# Side-chain preferences at a nanobody–thioredoxin interface

The target was thioredoxin from Burkholderiales.

Target sequence: MNPALDDPDLRALLRATLAATPAGGAVICLCAAWCGTCRAYEPGFRQAAAAHPALAFRWLDVEDDADALGDLDIETFPTLVIGGADGAVRFAGPVLPQPAQITRLLHSLGL

Starting nanobody, numbered sequentially along the chain: QVQLQESGGGSVQAGGSLKLSCAASGRISRVYVYGWFRQAPGQDREFVATIYSSGFTDYADSVKGRFTISRDNAKNTGYLQMNSLKPEDTAVYYCAAPVAGYSNPREGDYYWGQGTQVTVSS

Folding the sequences together gives this model.
């Protein structure tokens, strides 16, 4: 699935994240604790968060945090939702499970 | 059940061009992201390029301006057009993709191809 950037559940997720942690933008990872790829990805996600202190990084478990996802249908992991301080989604979708790609993607999105 | 197969590698003179393909086959509903990586002898595998489902692209600095990644969703195929090739581009090139299969979406099926050799001689 290629989620639409104007999906209201994506906007709500991004805006709730920024309301809880005001920042220049947010990077949200959608994953699951039982997923081996996710477990291997998480340390690099935290390193990227430390490297970008002006951005809010949020890790969500699709089962434990299902209320935050609304009707979003997440087909594969890891999936990122990225947006700016204006609450507009700039990227949403599956990514390679290569944490170094987070910094590259943020640069390409102007964050 | 799912396979990624790279093709299009070979030997060229410096300044030449090659186009690599990454064909996904098997029980596939979609390919979300194509990534290209390369590994020269004695080196770690390094990032080359990524194309996302949105069409958004990213490149390693060393190939920017010379390589173009693209995709054909109808064929479940990603491409890497490599122009102005240099001897330093010599490597085995690997395609990687997370693929939605008919299996459990929770794990996210993530595949690598076997690689295709690119050799650039001066």
């Amino acid at each position: 699935m290629n989620p639409a950037l104007d999906d209201p559940d994506l906007r709500a997720l991004l805006r709730a994240t920024l309301a809880a942690t005001p920042a220049g933008g947010a990077v949200i990872c959608l994953c699951a604790a039982w997923c081996g790829t996710c477990r291997a990805y998480e340390p690099g996600f935290r390193q990227a968060a430390a490297a970008h202190p002006a951005l809010a990084f949020r890790w969500l478990d699709v089962e434990d945090d299902a209320d935050a996802l609304g009707d979003l249908d997440i087909e594969t992991f890891p999936t990122l939702v990225i947006g700016g301080a204006d609450g507009a989604v700039r990227f949403a979708g599956p990514v390679l499970p290569q944490p170094a790609q987070i910094t590259r993607l943020l640069h390409s999105l102007g964050l | 059940q799912v396979q990624l197969q790279e093709s299009g590698g070979g030997s060229v003179q410096a300044g030449g061009s090659l186009k690599l393909s990454c064909a996904a086959s098997g029980r596939i509903s979609r390919v979300y992201v194509y990534g290209w990586f390369r590994q020269a002898p004695g080196q770690d595998r390094e990032f080359v390029a990524t194309i996302y489902s949105s069409g958004f692209t990213d490149y390693a600095d060393s190939v920017k301006g010379r390589f173009t990644i693209s995709r054909d969703n109808a064929k479940n195929t990603g491409y890497l057009q490599m122009n102005s090739l240099k001897p330093e581009d010599t490597a085995v090139y690997y395609c990687a993709a997370p693929v939605a299969g008919y299996s459990n979406p929770r794990e996210g099926d993530y595949y690598w191809g076997q690689g295709t050799q690119v050799t650039v001689s001066s």

All structures and binding outcomes described here came from computational prediction rather than measurement.

## CDR2 and the target helix around Arg104

Against the starting design, Asp58→Phe + Gly108→Phe was at a large predicted disadvantage. Binder Asp58 had formed a salt bridge with target Arg104, while Gly108 in CDR3 lay just within reach of target Thr76 and Phe77. The mutant could not be docked reliably, and either the lost charge or the added bulk could have been responsible.

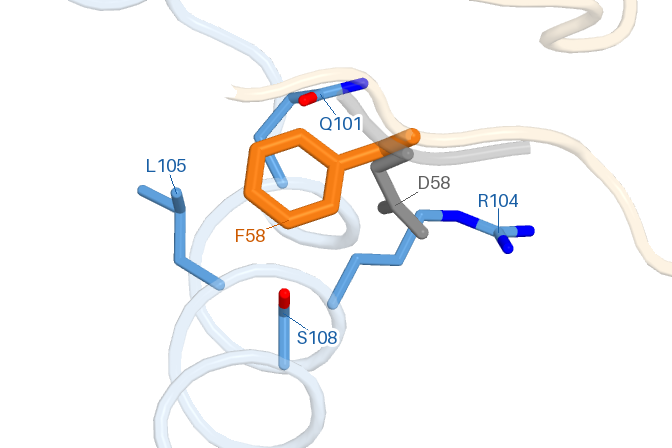
Asp58→Phe near target Arg104 and Ser108, with the old side chain gray, the new one orange and target residues blue. Dashes in these pictures mark polar contacts in a single prediction; a bond that most other predictions lack is treated as absent in the text.

Checked in silico, Tyr52→Gln looked like a major downgrade. The binder's tyrosine had rested against target Phe91, Val95 and Leu105, and no dependable pose emerged without it. A flexible, polar glutamine probably covered this hydrophobic patch poorly.

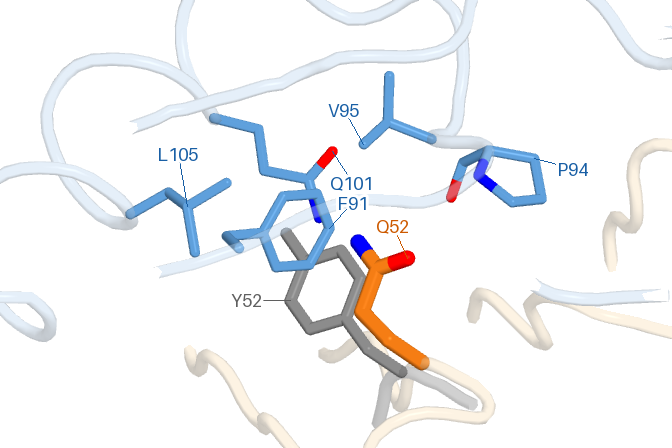
Tyr52→Gln beside target Phe91, Val95 and Leu105.

With Tyr59→Arg, the binder's predicted hold was essentially unchanged, and the starting design remained the running best. Both residues hydrogen-bonded to target Arg104 through their backbone, which may explain the tolerance. Elsewhere, binder Glu107 lost its hydrogen bond to the backbone of target Gly36.

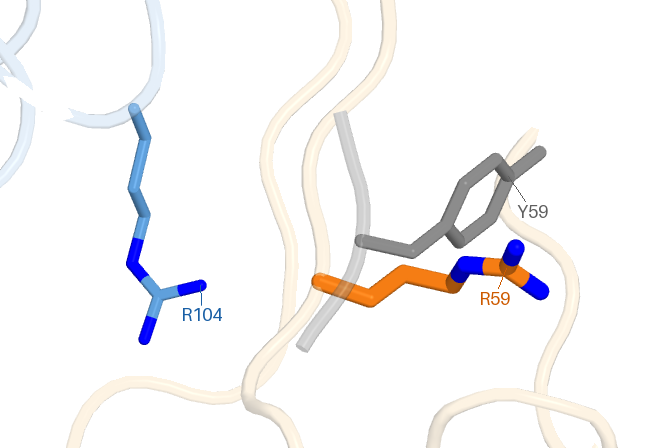
Tyr59→Arg next to target Arg104.

## CDR1 against target Glu75 and Pro94

Tyr32→Phe was predicted to strengthen binding and became the running best. The ring still lay against target Glu75, Thr76 and Pro94, but removing the hydroxyl ended a hydrogen bond to Glu75. Binder Asp58 also stopped packing against target Arg104, and binder Glu107 lost its bond to target Gly36. These losses left the gain unexplained.

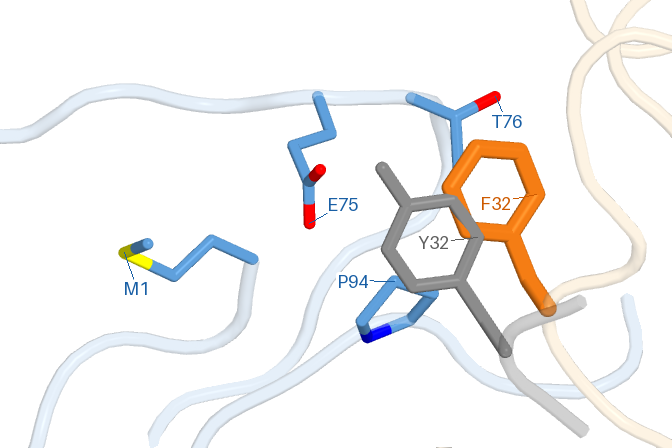
Tyr32→Phe among target Glu75, Thr76 and Pro94.

Between Phe32→Val and the running best, the predicted advantage lay with the running best. Valine reached target Pro94 but no longer Glu75 or Thr76, suggesting that it was too short to span the site. New packing of binder Pro105 against target Trp34 evidently did not compensate.

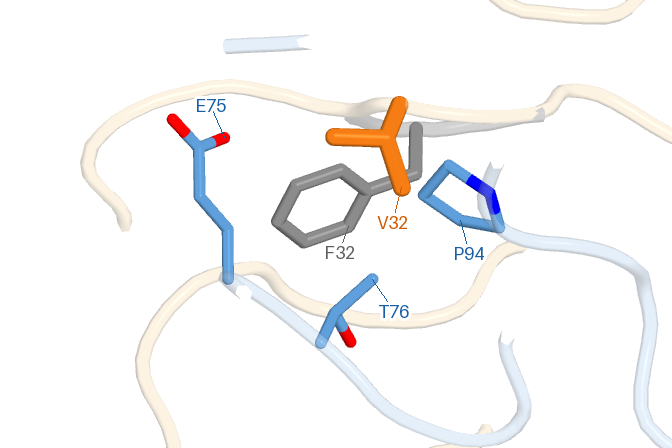
Phe32→Val facing target Glu75, Thr76 and Pro94.

## CDR2 at target Leu105 and Leu109

In silico, Phe56→Thr + Tyr59→Asp looked like a severe downgrade. Binder Phe56 had covered target Leu105, Ser108 and Leu109, and Tyr59 had supplied the backbone bond to target Arg104. The mutant had no reliable pose. Threonine offered the leucines far less nonpolar surface, although its effect could not be separated from the aspartate's.

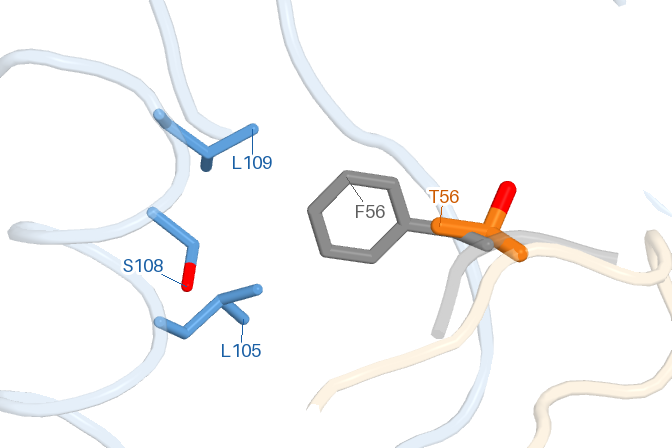
Phe56→Thr near target Leu105, Ser108 and Leu109, with the mutant overlaid on the earlier design's pose.

With Phe56→Tyr, the predicted hold loosened greatly. A single added hydroxyl left the binder without a convincing placement. The ring's site against the target leucines may have had neither room nor a partner for a polar group.

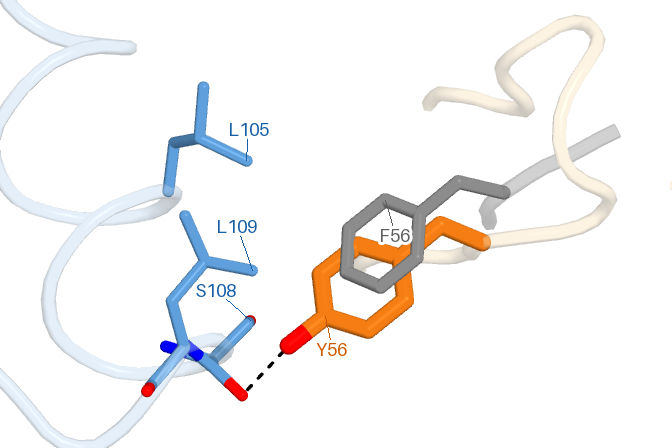
Phe56→Tyr beside target Leu105, Ser108 and Leu109.

## CDR1 and CDR3 around target Glu75 and Leu96

Arg30→Glu + Gly108→Glu was predicted to weaken binding. Binder Arg30 had formed a salt bridge with target Glu75, and Gly108 had grazed target Thr37 and Thr76; neither glutamate found a lasting contact. The pose shifted, separating binder Phe32 from target Glu75 and binder Val33 from target Pro94. Repulsion from Glu75 was a plausible, though unisolated, cause.

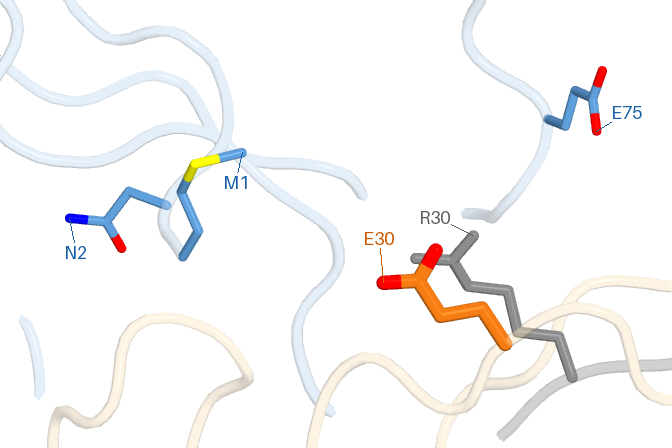
Arg30→Glu near target Met1, Asn2 and Glu75.

Compared with the running best, Gly35→Ala was at a large predicted disadvantage. The binder's glycine had only brushed target Leu96, yet adding a methyl group left no trustworthy pose. Glycine may have provided clearance for that leucine or for the nanobody's own packing.

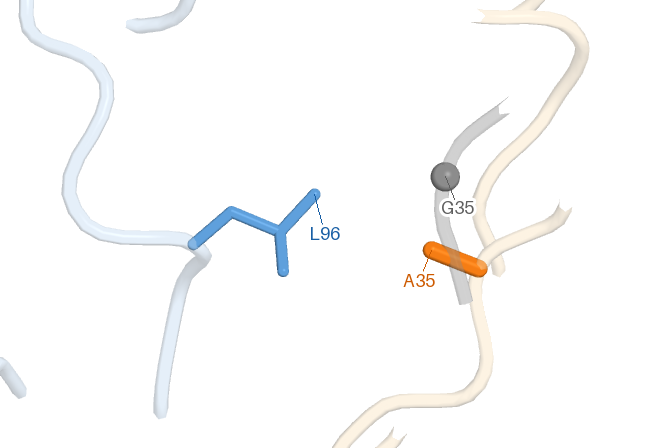
Gly35→Ala opposite target Leu96.

Checked computationally, Phe32→Thr + Gly35→Ile also looked like a major downgrade, with no dependable pose. The mutations removed the ring lying against target Glu75, Thr76 and Pro94 and added bulk near target Leu96. Given the earlier valine and alanine results, either could have contributed.

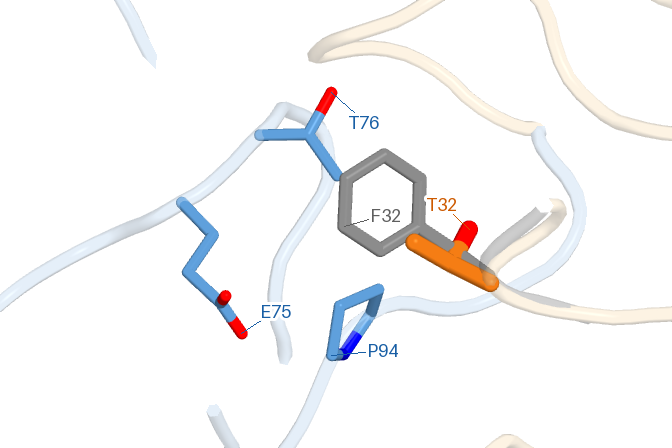
Phe32→Thr near target Glu75, Thr76 and Pro94, with the mutant overlaid on the earlier design's pose.

With Phe32→Ile + Tyr110→Arg, the modelled hold loosened sharply. Binder Tyr110 had rested on target Pro97 and Gln98 and hydrogen-bonded to the latter. The mutant replaced this ring as well as the one at position 32 and could not be placed reliably, so the individual effects remained unknown.

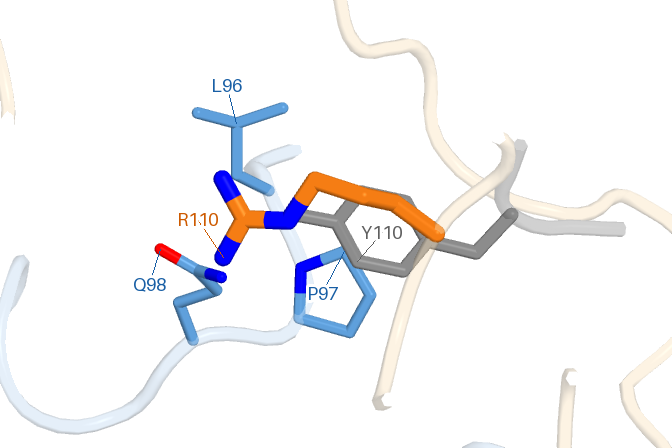
Tyr110→Arg near target Leu96, Pro97 and Gln98, with the mutant overlaid on the earlier design's pose.

Arg30→Leu was predicted to weaken binding greatly and gave no convincing pose. Leucine could not replace the salt bridge to target Glu75. Together with the earlier glutamate mutant, this suggested a preference for positive charge at binder position 30.

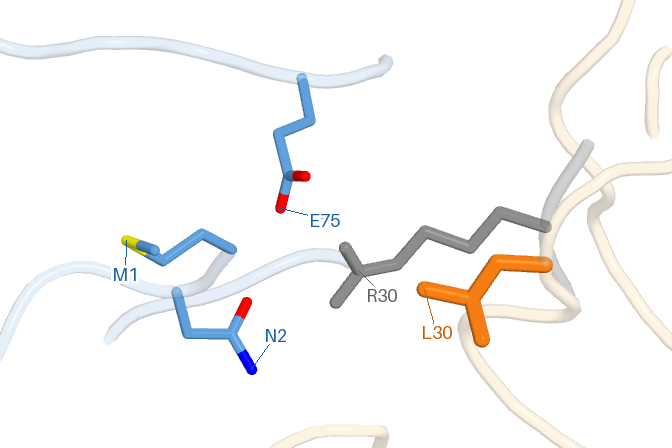
Arg30→Leu near target Met1, Asn2 and Glu75, with the mutant overlaid on the earlier design's pose.

## CDR2 and CDR3 across the binding face

Against the running best, Tyr59→Ile + Pro98→Gly had the predicted advantage and was carried forward. Binder Ile59 kept the backbone bond to target Arg104, while Gly98 gave up most of the proline's contact with target Leu96. Binder Arg30 gained a hydrogen bond to target Thr76, and binder Arg106 gained packing against target Trp34. Binder Phe32 traded target Glu75 for Val95, while binder Val33 left target Pro94 and Val95. A more flexible CDR3 may have allowed this resettling, but neither mutation was tested alone.

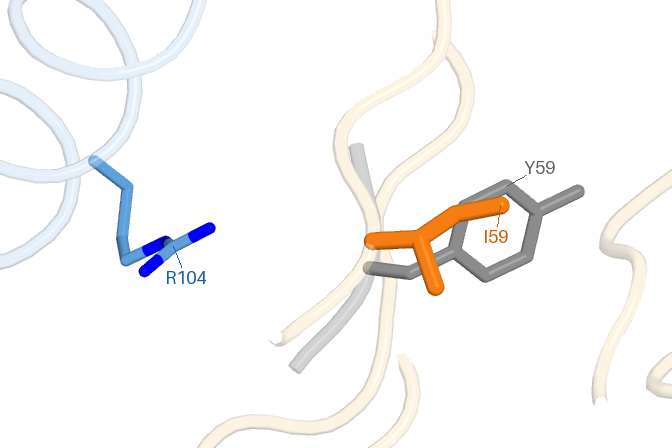
Tyr59→Ile next to target Arg104.

In silico, Ser54→Asp + Arg106→His looked like a severe downgrade. Binder position 54 had no persistent contact in either form. Binder Arg106 had lain along target Trp34, Glu75 and Phe77, hydrogen-bonding to the backbones of Ile74 and Phe77. Histidine retained Ile74 and Glu75 but lost both aromatic partners, and binder Glu107 disengaged from target Cys35 and Gly36. The shorter side chain was a likely cause, though the aspartate could not be excluded.

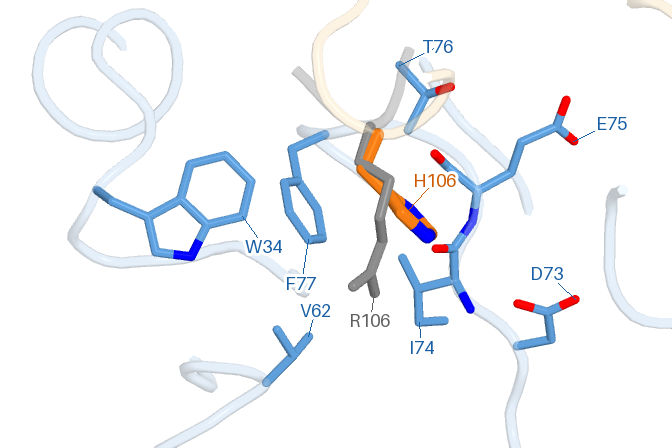
Arg106→His among target Trp34, Ile74, Glu75 and Phe77.

With Thr50→Ser, the predicted hold loosened greatly. The binder's threonine had hydrogen-bonded to target Gln101, whereas serine only skimmed Gln101 and Leu96. Since both carry a hydroxyl, threonine's methyl group may have helped to orient it.

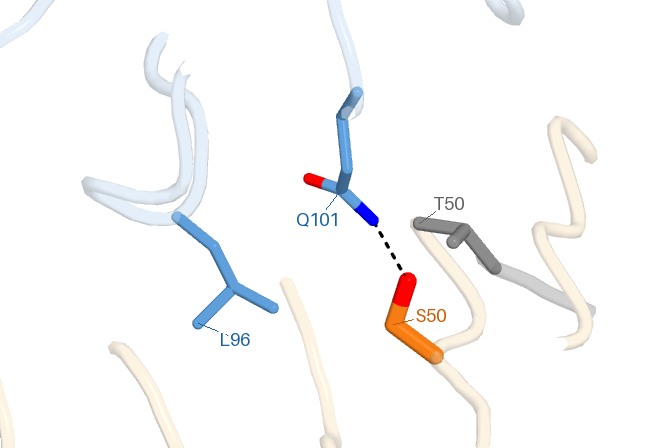
Thr50→Ser near target Leu96 and Gln101.

Phe32→Ile + Arg106→Met was predicted to weaken binding severely. Binder Ile32 kept target Thr76 and Pro94 but lost Val95. Binder Met106 preserved the contacts with target Glu75 and Phe77 but lost Trp34 and the bond to Ile74. Methionine lacks the guanidinium group that lets arginine both stack on rings and donate hydrogen bonds, although either mutation could have driven the decline.

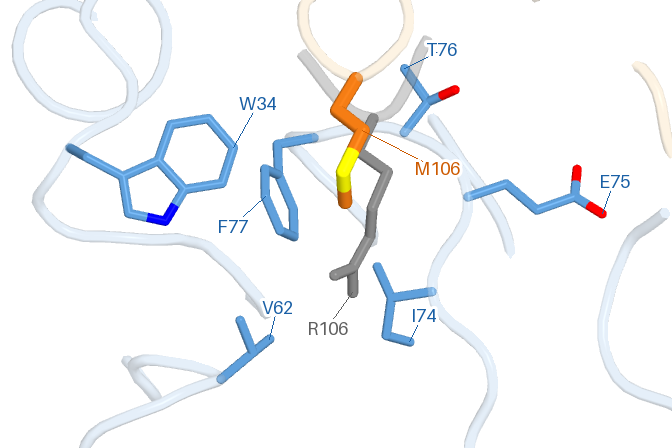
Arg106→Met among target Trp34, Ile74, Glu75 and Phe77.

## CDR1 and CDR3 near target Thr76 and Pro97

Set against the running best, Phe32→Tyr + Asp109→Glu had the predicted advantage and replaced it. The restored binder tyrosine kept the packing against target Thr76, Pro94 and Val95, and now hydrogen-bonded to the Val95 backbone instead of its original partner, Glu75. Binder position 109 remained marginally in contact with target Thr37. The hydroxyl's value may therefore have depended on its surroundings, though the glutamate's share was unresolved.

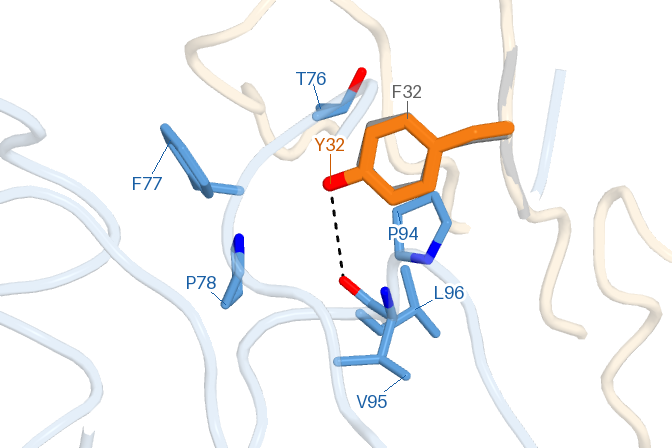
Phe32→Tyr beside target Thr76, Pro94 and Val95.

Checked in silico, Ala100→Lys looked like a major downgrade. The binder's alanine had scarcely reached target Thr76, and lysine added a salt bridge to target Glu75. However, binder Arg30 and Pro105 lost their hydrogen bonds to Thr76, and binder Tyr32 lost its bond to target Val95. The long side chain apparently disrupted more than it contributed.

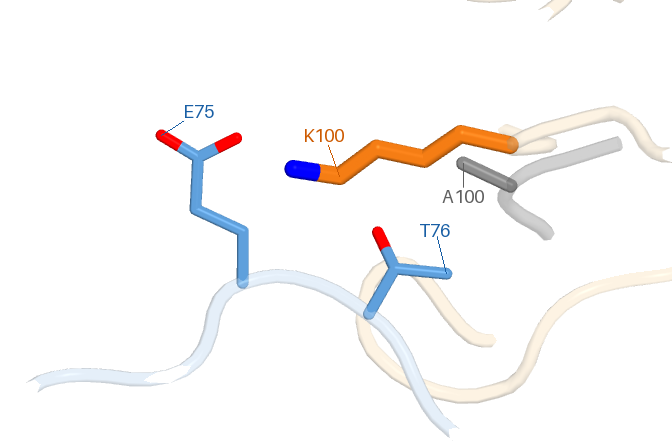
Ala100→Lys near target Glu75 and Thr76.

With Tyr110→Glu, the predicted hold tightened, and the mutant became the running best. The binder's glutamate gave up target Leu96 but kept the packing against Pro97 and Gln98 and the hydrogen bond to Gln98. Binder Glu107 also gained a bond to the backbone of target Thr37. The ring thus seemed dispensable, and its removal may have let CDR3 settle more favorably.

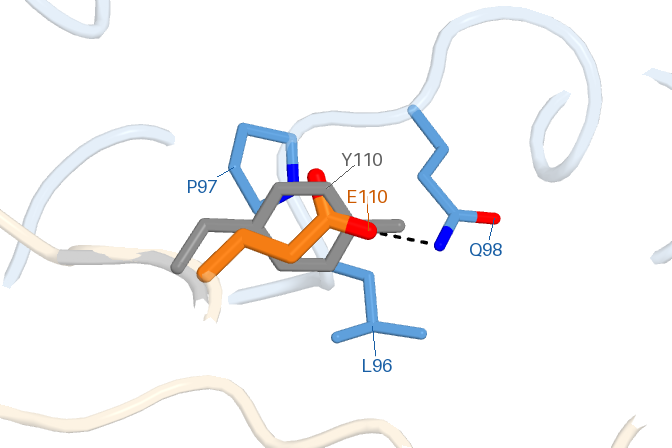
Tyr110→Glu beside target Leu96, Pro97 and Gln98.

## The overall best design

The best design carried Tyr59→Ile + Pro98→Gly + Asp109→Glu + Tyr110→Glu, with position 32 back at tyrosine. It had a confidently modelled interface and was predicted to bind far better than the starting nanobody.

Its sequence: QVQLQESGGGSVQAGGSLKLSCAASGRISRVYVYGWFRQAPGQDREFVATIYSSGFTDIADSVKGRFTISRDNAKNTGYLQMNSLKPEDTAVYYCAAGVAGYSNPREGEEYWGQGTQVTVSS

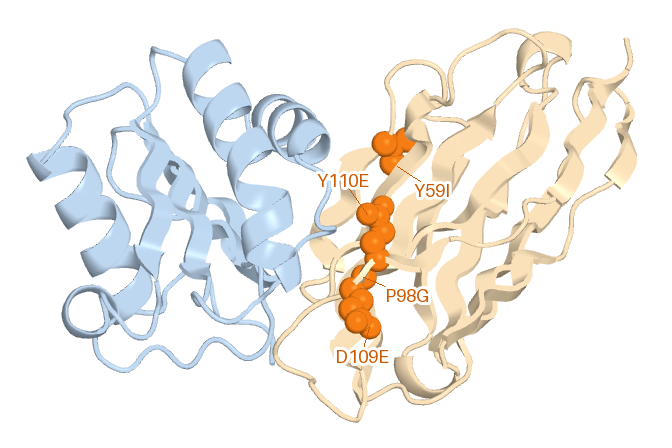
The final complex, with the target pale blue, the binder pale orange and side chains that differ from the start as orange spheres.

## What the target asks of a binder

The predictions favored aromatic cover for the target's nonpolar surfaces: binder Tyr52 against target Phe91, Val95 and Leu105, binder Phe56 against the helix leucines, and a ring at binder position 32 against target Thr76 and Pro94. They also favored binder Arg30 opposite target Glu75 and binder Thr50 near target Gln101. Evidence for binder Asp58 opposite target Arg104, and for binder Arg106 along the target's Ile74–Phe77 loop, came only from double mutants.

The best design also placed binder Glu107 against target Cys35–Thr37 and binder Glu110 against target Gln98, while binder position 59 tolerated varied side chains. The predictions argued against a hydroxyl on the ring at binder position 56, smaller aliphatic residues at 32, and enlarging Gly35 or Ala100. Even a new salt bridge was disfavored when it came at the expense of established hydrogen bonds.